Target, a cyanobacterial antibiotic biosynthesis monooxygenase: MTILTVIARIQAKPGMEKQMQQDLLDIVKPTRSEAGCITFDLLTDTNNPTIFMLYENWESQAALDAHFEQPYVKRVLAAYEVTLAEPIVANFLRKIEP

Starting nanobody, numbered sequentially along the chain: QVQLVESGGALVQPGGSLRLSCAASGFTISSFLLRWYRQAPGKEREWVAGMITTYNAKSYEDSVKGRFTISRDDARNTVYLQMNSLKPEDTAVYYCNVFTTRSYWGQGTQVTVSS

The predicted pose of the binder on its target:
Amino acid sequence: MTILTVIARIQAKPGMEKQMQQDLLDIVKPTRSEAGCITFDLLTDTNNPTIFMLYENWESQAALDAHFEQPYVKRVLAAYEVTLAEPIVANFLRKIEP
Amino acid sequence: QVQLVESGGALVQPGGSLRLSCAASGFTISSFLLRWYRQAPGKEREWVAGMITTYNAKSYEDSVKGRFTISRDDARNTVYLQMNSLKPEDTAVYYCNVFTTRSYWGQGTQVTVSS
Repeated sequence: MTILTVIARIQAKPGMEKQMQQDLLDIVKPTRSEAGCITFDLLTDTNNPTIFMLYENWESQAALDAHFEQPYVKRVLAAYEVTLAEPIVANFLRKIEP
Repeated sequence: QVQLVESGGALVQPGGSLRLSCAASGFTISSFLLRWYRQAPGKEREWVAGMITTYNAKSYEDSVKGRFTISRDDARNTVYLQMNSLKPEDTAVYYCNVFTTRSYWGQGTQVTVSS
């Protein structure tokens, strides 16, 4: 089983920080309930309030595909038209063990 | 400067296949969100397929699942929609959409499915 680890950086336009935070927060609980979602954590940068990160672990690509079909996810994606300052950056990562 | 140009639309018989292309210039398609929409005469534009490039995730409208496939070629800076088992109700103008921090739209390409 290959777990998909993703860290996504999402930057809000200045003045849209609270809106971006609420948009992302609204999908945290529903996302954690999805089949194949292992981890879904919303993080904010302690020094720059416009920067949010999602730390995610998924069981499969199929689980990720299904995640992006959810209505609540589609609503956040649409909201980026108003809230997003920079193109989203995401890295697929592998945990390196000791 | 920034352009999306769709191509590949044609008249095709039911059950046939087409591949639509969307060539981007002025930016890279490794942006966040790649989408295909369609608009049939007298109807509102509807979402058909999407790809979250950063997650390599693909999603489809229910009526096209299993028949349509979205893909990309980063070297050619091009988005594709492979359309198989075409039906008369797939007749529409198909639009490419790319979202970075704003939406960019192509001009559309006509697909007609008729015997």

All structures and binding outcomes here come from computed predictions, not measurements.

## Candidate 1

Q: The binder's F99, in CDR3, packs against target Y80, E81 and L84. What does F to Y at position 99 do?

A: It ranks far worse than its parent, the starting design, and has no reliable pose. The added hydroxyl probably fits poorly in this largely nonpolar contact.

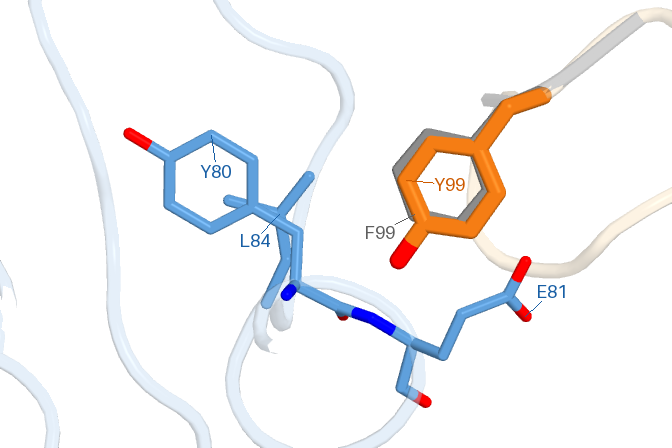
F to Y at position 99, overlaid on the parent's pose near target Y80, E81 and L84, with the old side chain gray, the new orange and target residues blue. Each close-up shows one of several predicted models, with close polar atoms joined by dashes; the text counts only contacts that most of the models share.

## Candidate 2

Q: Binder I52, in CDR2, rests on target F68, while binder S103, in CDR3, hydrogen-bonds to target E81. How does I to F at position 52 fare with S to I at position 103?

A: The pair is predicted to diminish binding sharply, and the pose is uncertain. Isoleucine cannot make serine's hydrogen bond, and phenylalanine may crowd the target, but either change could be responsible.

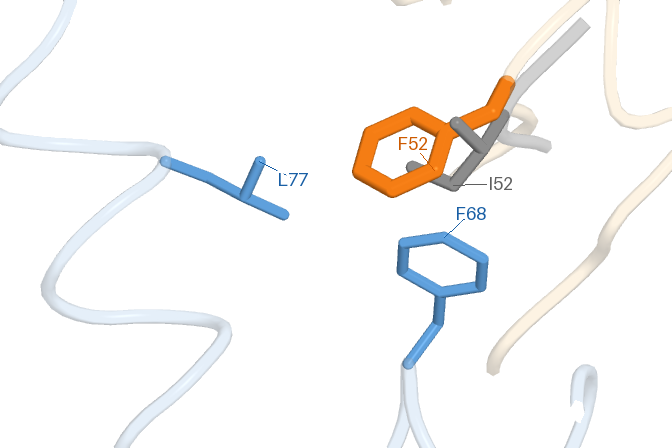
I to F at position 52, beside target F68 and L77.

## Candidate 3

Q: Binder L34, in CDR1, has no stable target contact, and T54, in CDR2, grazes target I88, A90 and F92. What follows from L to P at position 34 with T to V at position 54?

A: This candidate underperforms in silico, without a dependable pose. Proline might distort the backbone next to the binder's contacting L33 and R35, though the two effects cannot be separated.

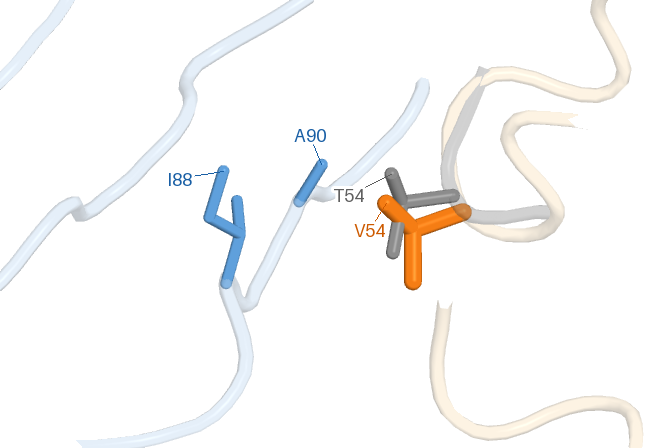
T to V at position 54, near target I88 and A90.

## Candidate 4

Q: Binder I52 touches target F68, and binder S103 bonds to target E81. What about I to W at position 52 with S to I at position 103?

A: By the model, it is far less likely to bind, and no clear pose emerges. Tryptophan's bulk and the missing serine hydroxyl are both plausible causes.

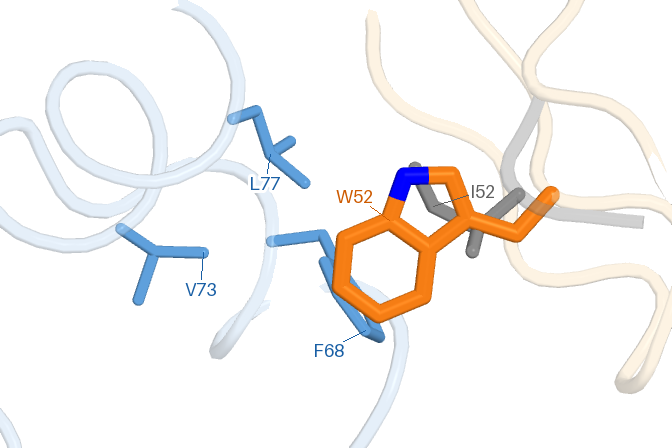
I to W at position 52, overlaid on the parent's pose near target F68, V73 and L77.

## Candidate 5

Q: In CDR3, T100 brushes target L84 and P87, and T101 lies against target E86 and P87. What happens with T to S at position 100 and T to R at position 101?

A: It ranks about level with the parent, which is retained. Binder S100 remains peripheral, R101 forms a salt bridge with target E86, and binder Y55 picks up target A8. The charge pair may gain little because water competes for it.

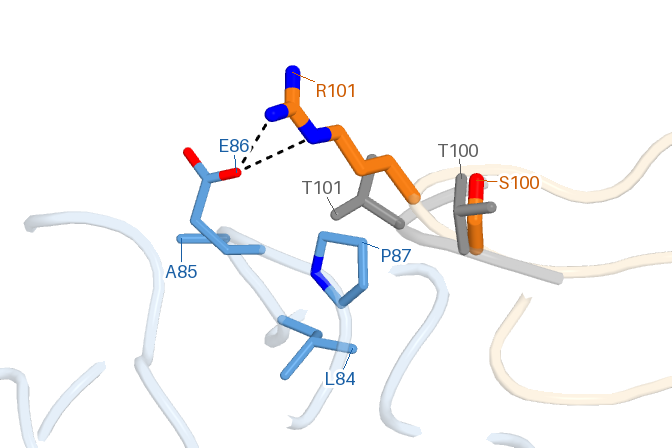
T to S at position 100 and T to R at position 101, with target L84, A85, E86 and P87.

## Candidate 6

Q: The binder's A57, in CDR2, sits against target F68. How does A to E at position 57 compare?

A: Predicted binding diminishes greatly, and the model cannot place the binder reliably. Glutamate likely brings too much bulk and charge against an aromatic ring, with acidic target D65 nearby.

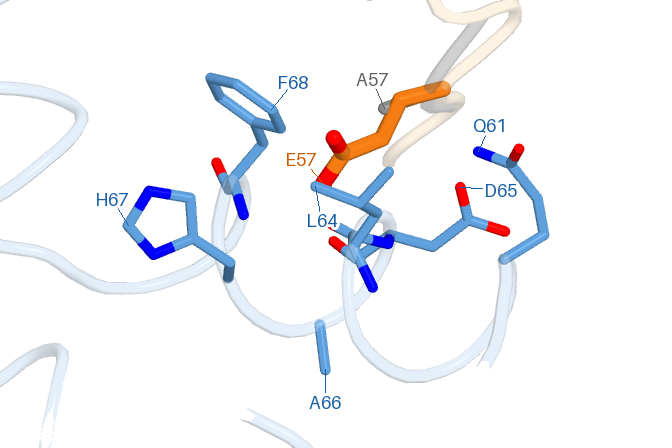
A to E at position 57, overlaid on the parent's pose among target Q61, L64, D65, A66, H67 and F68.

## Candidate 7

Q: Binder I52 contacts target F68. What does I to F at position 52 do alone?

A: It ranks worse, with an uncertain pose, suggesting that this spot suits a branched aliphatic side chain better than a ring. Candidate 2 fell further, so its change at position 103 probably carried an additional cost.

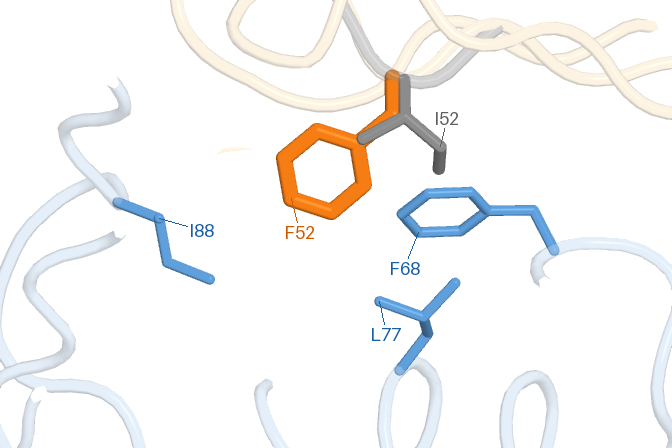
I to F at position 52, with target F68, L77 and I88.

## Candidate 8

Q: Binder Y55, in CDR2, nestles among target V6, E56, L64, F68 and F92, hydrogen-bonding to E56 and making a backbone hydrogen bond with Q61. What comes of Y to N at position 55?

A: The candidate underperforms badly in silico and lacks a trustworthy pose. Asparagine is probably too short and polar to fill this pocket or reach target E56.

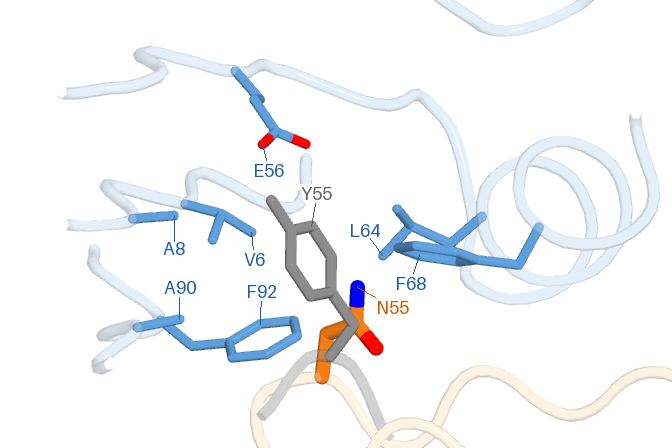
Y to N at position 55, overlaid on the parent's pose amid target V6, A8, E56, L64, F68, A90 and F92.

## Candidate 9

Q: In CDR1, F32 leans on target L77, Y80 and I88. What is the effect of F to E at position 32?

A: The model makes binding much less likely and settles on no firm pose. Replacing the ring with a carboxylate presumably sacrifices hydrophobic packing and puts a charge in greasy surroundings.

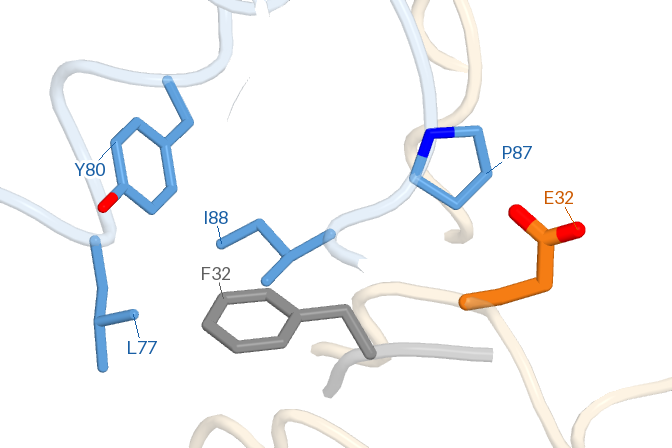
F to E at position 32, near target L77, Y80, P87 and I88.

## Candidate 10

Q: Binder F99 meets target Y80, E81 and L84. How does F to E at position 99 fare?

A: It ranks far worse, its placement unresolved. Glutamate loses the ring and may repel target E81. Together with the tyrosine result, this suggests that the site prefers a wholly nonpolar side chain.

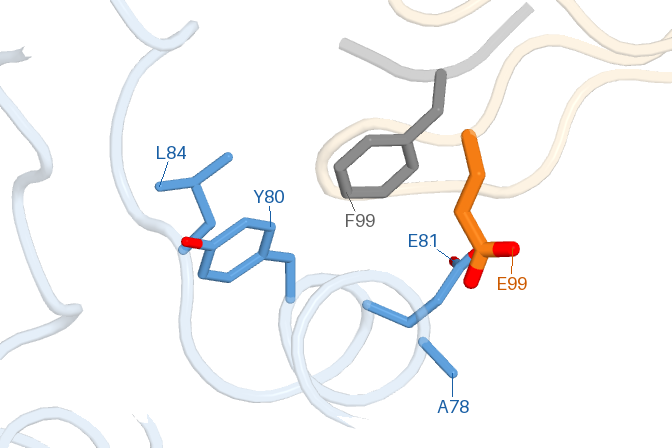
F to E at position 99, overlaid on the parent's pose by target A78, Y80, E81 and L84.

## Candidate 11

Q: Binder S59, in CDR2, touches target E69, and binder T101 touches target E86 and P87. What results from S to N at position 59 with T to I at position 101?

A: Together they are predicted to diminish binding, leaving the pose in doubt. Asparagine may be too large, or isoleucine may suit its acidic neighbor poorly; neither is tested alone.

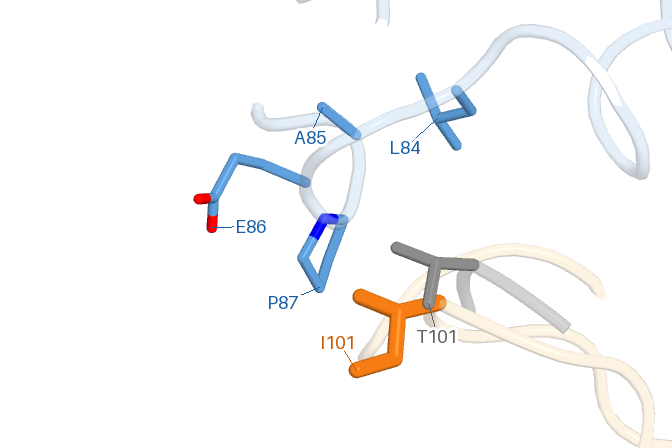
T to I at position 101, overlaid on the parent's pose near target L84, A85, E86 and P87.

## Candidate 12

Q: The binder's S103 hydrogen-bonds to target E81. What does S to K at position 103 do?

A: It heavily underperforms in silico, with no convincing pose. Despite the complementary charge, lysine may be too long here, especially as binder R35 already pairs with target E81. Like isoleucine, it lacks serine's compact hydroxyl.

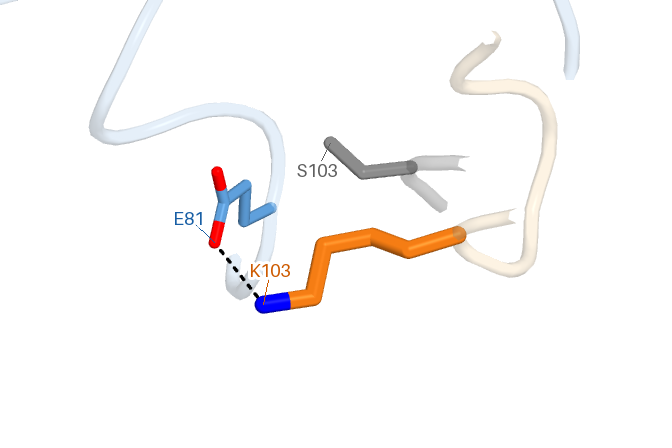
S to K at position 103, beside target E81.

## Candidate 13

Q: Binder L33, in CDR1, contacts target L77, and binder A57 contacts target F68. How does L to F at position 33 fare with A to T at position 57?

A: This pair is less likely to bind, by the model, and its pose is unreliable. Both changes add bulk at existing contacts, so either might cause crowding.

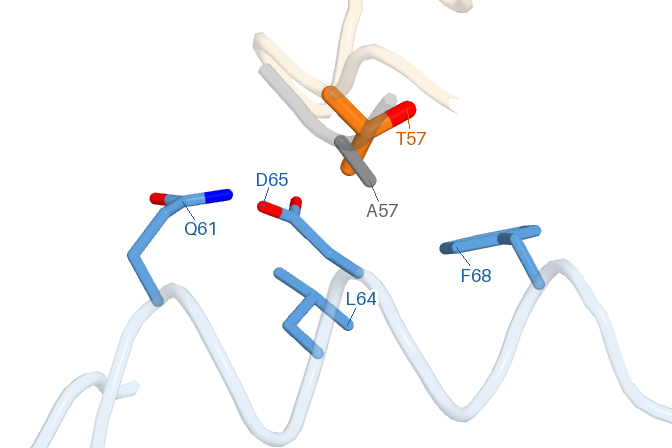
A to T at position 57, with target Q61, L64, D65 and F68.

## Candidate 14

Q: Binder T28, in CDR1, has no lasting target contact, while binder T54 only skims target I88, A90 and F92. What about T to S at position 28 with T to P at position 54?

A: The candidate outperforms the parent in silico and replaces it. Binder S28 still makes no steady contact, but P54 packs against target A90. Binder F32 adds target L84, and binder Y55 adds target A8 and A90. Proline may brace the loop carrying Y55, although neither change is isolated.

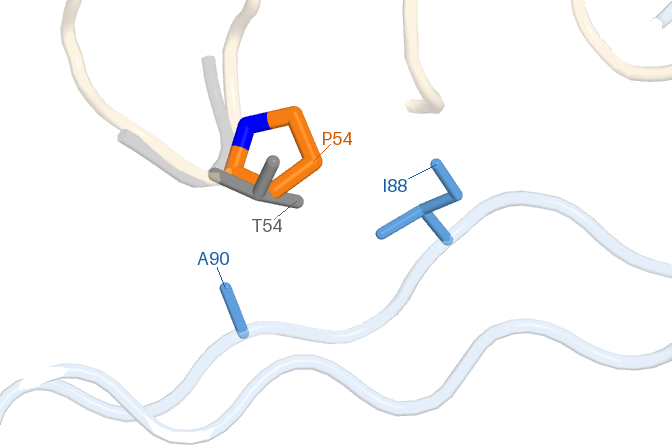
T to P at position 54, next to target I88 and A90.

## Candidate 15

Q: In this parent, CDR2's K58 makes only glancing contact with target D65 and E69. What follows from K to R at position 58?

A: The change is predicted to boost binding and is carried forward. Binder R58 makes a backbone hydrogen bond with target D65. Lysine did so in the starting design too, so the contacts do not explain arginine's advantage.

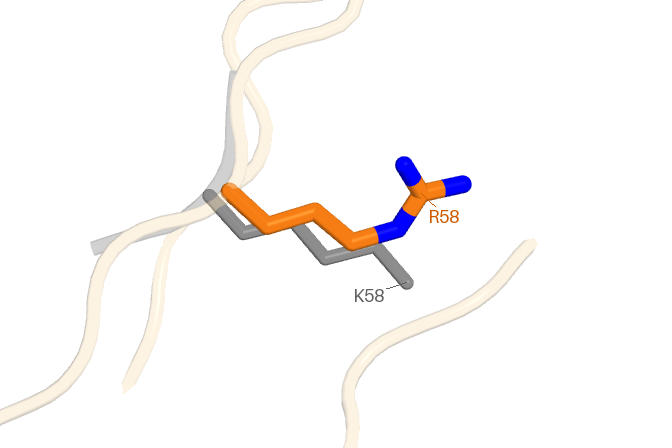
K to R at position 58, with no target residue close enough to draw.

## Candidate 16

Q: Binder S59 rests against target E69. How does S to A at position 59 compare?

A: It ranks better and becomes the parent. Binder A59 touches target F68 as well as E69, and binder A57 now reaches target D65. A small nonpolar side chain probably lets CDR2 settle closer to this helix, which would also fit the earlier result involving asparagine.

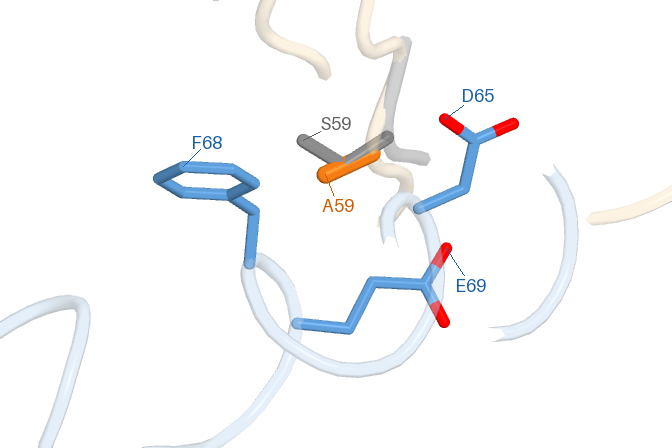
S to A at position 59, with target D65, F68 and E69.

## Candidate 17

Q: Binder R58 has a backbone hydrogen bond with target D65, and binder T101 lies on target E86 and P87. What happens with R to K at position 58 and T to R at position 101?

A: Predicted binding is essentially unchanged, so the parent stays. Binder K58 keeps the backbone bond, while R101 keeps the packing and adds a salt bridge to target E86. The bridge might offset the return to lysine, but it brought no net gain in candidate 5 either.

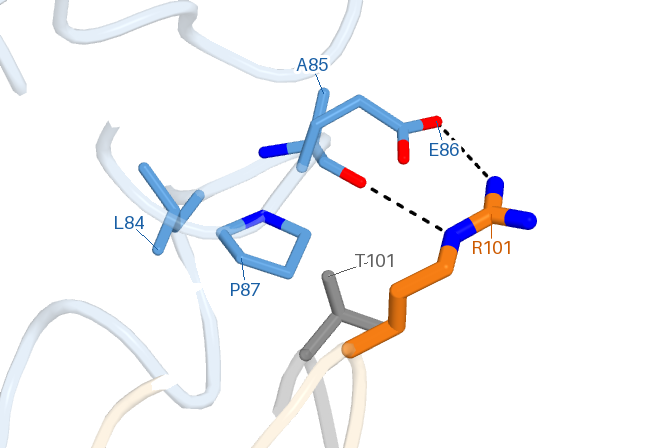
T to R at position 101, near target L84, A85, E86 and P87.

## What the target wants

The best design is candidate 16, which ranks far better than the start and has a confidently predicted interface. It carries T to S at position 28, T to P at position 54, K to R at position 58 and S to A at position 59.

Final sequence: QVQLVESGGALVQPGGSLRLSCAASGFSISSFLLRWYRQAPGKEREWVAGMITPYNARAYEDSVKGRFTISRDDARNTVYLQMNSLKPEDTAVYYCNVFTTRSYWGQGTQVTVSS

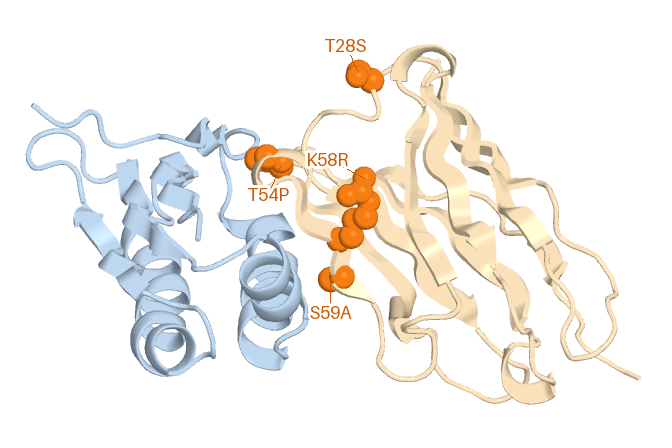
The final complex, with the target pale blue, the binder pale orange and side chains that differ from the start as orange spheres.

The predictions favor keeping the binder's aromatic anchors: Y55 in the pocket around target V6, L64 and F68, bonded to E56; F32 against target Y80, L84, P87 and I88; and F99 against target Y80 and E81. Binder L33 on target L77 and W47 on target K74 complete that packing.

Around target F68, they favor the binder's aliphatic I52 and small A57 and A59, with P54 and R58 in the same loop. Target E81 pairs with binder R35 and the short, polar S103, and target E69 with binder K65. Binder position 101 appears to accept threonine or arginine.

The predictions argue against added polarity at binder positions 32 and 99, shrinking Y55, a ring at 52, glutamate at 57 and a larger residue at 103. Close fit appears to matter more here than extra charge pairs.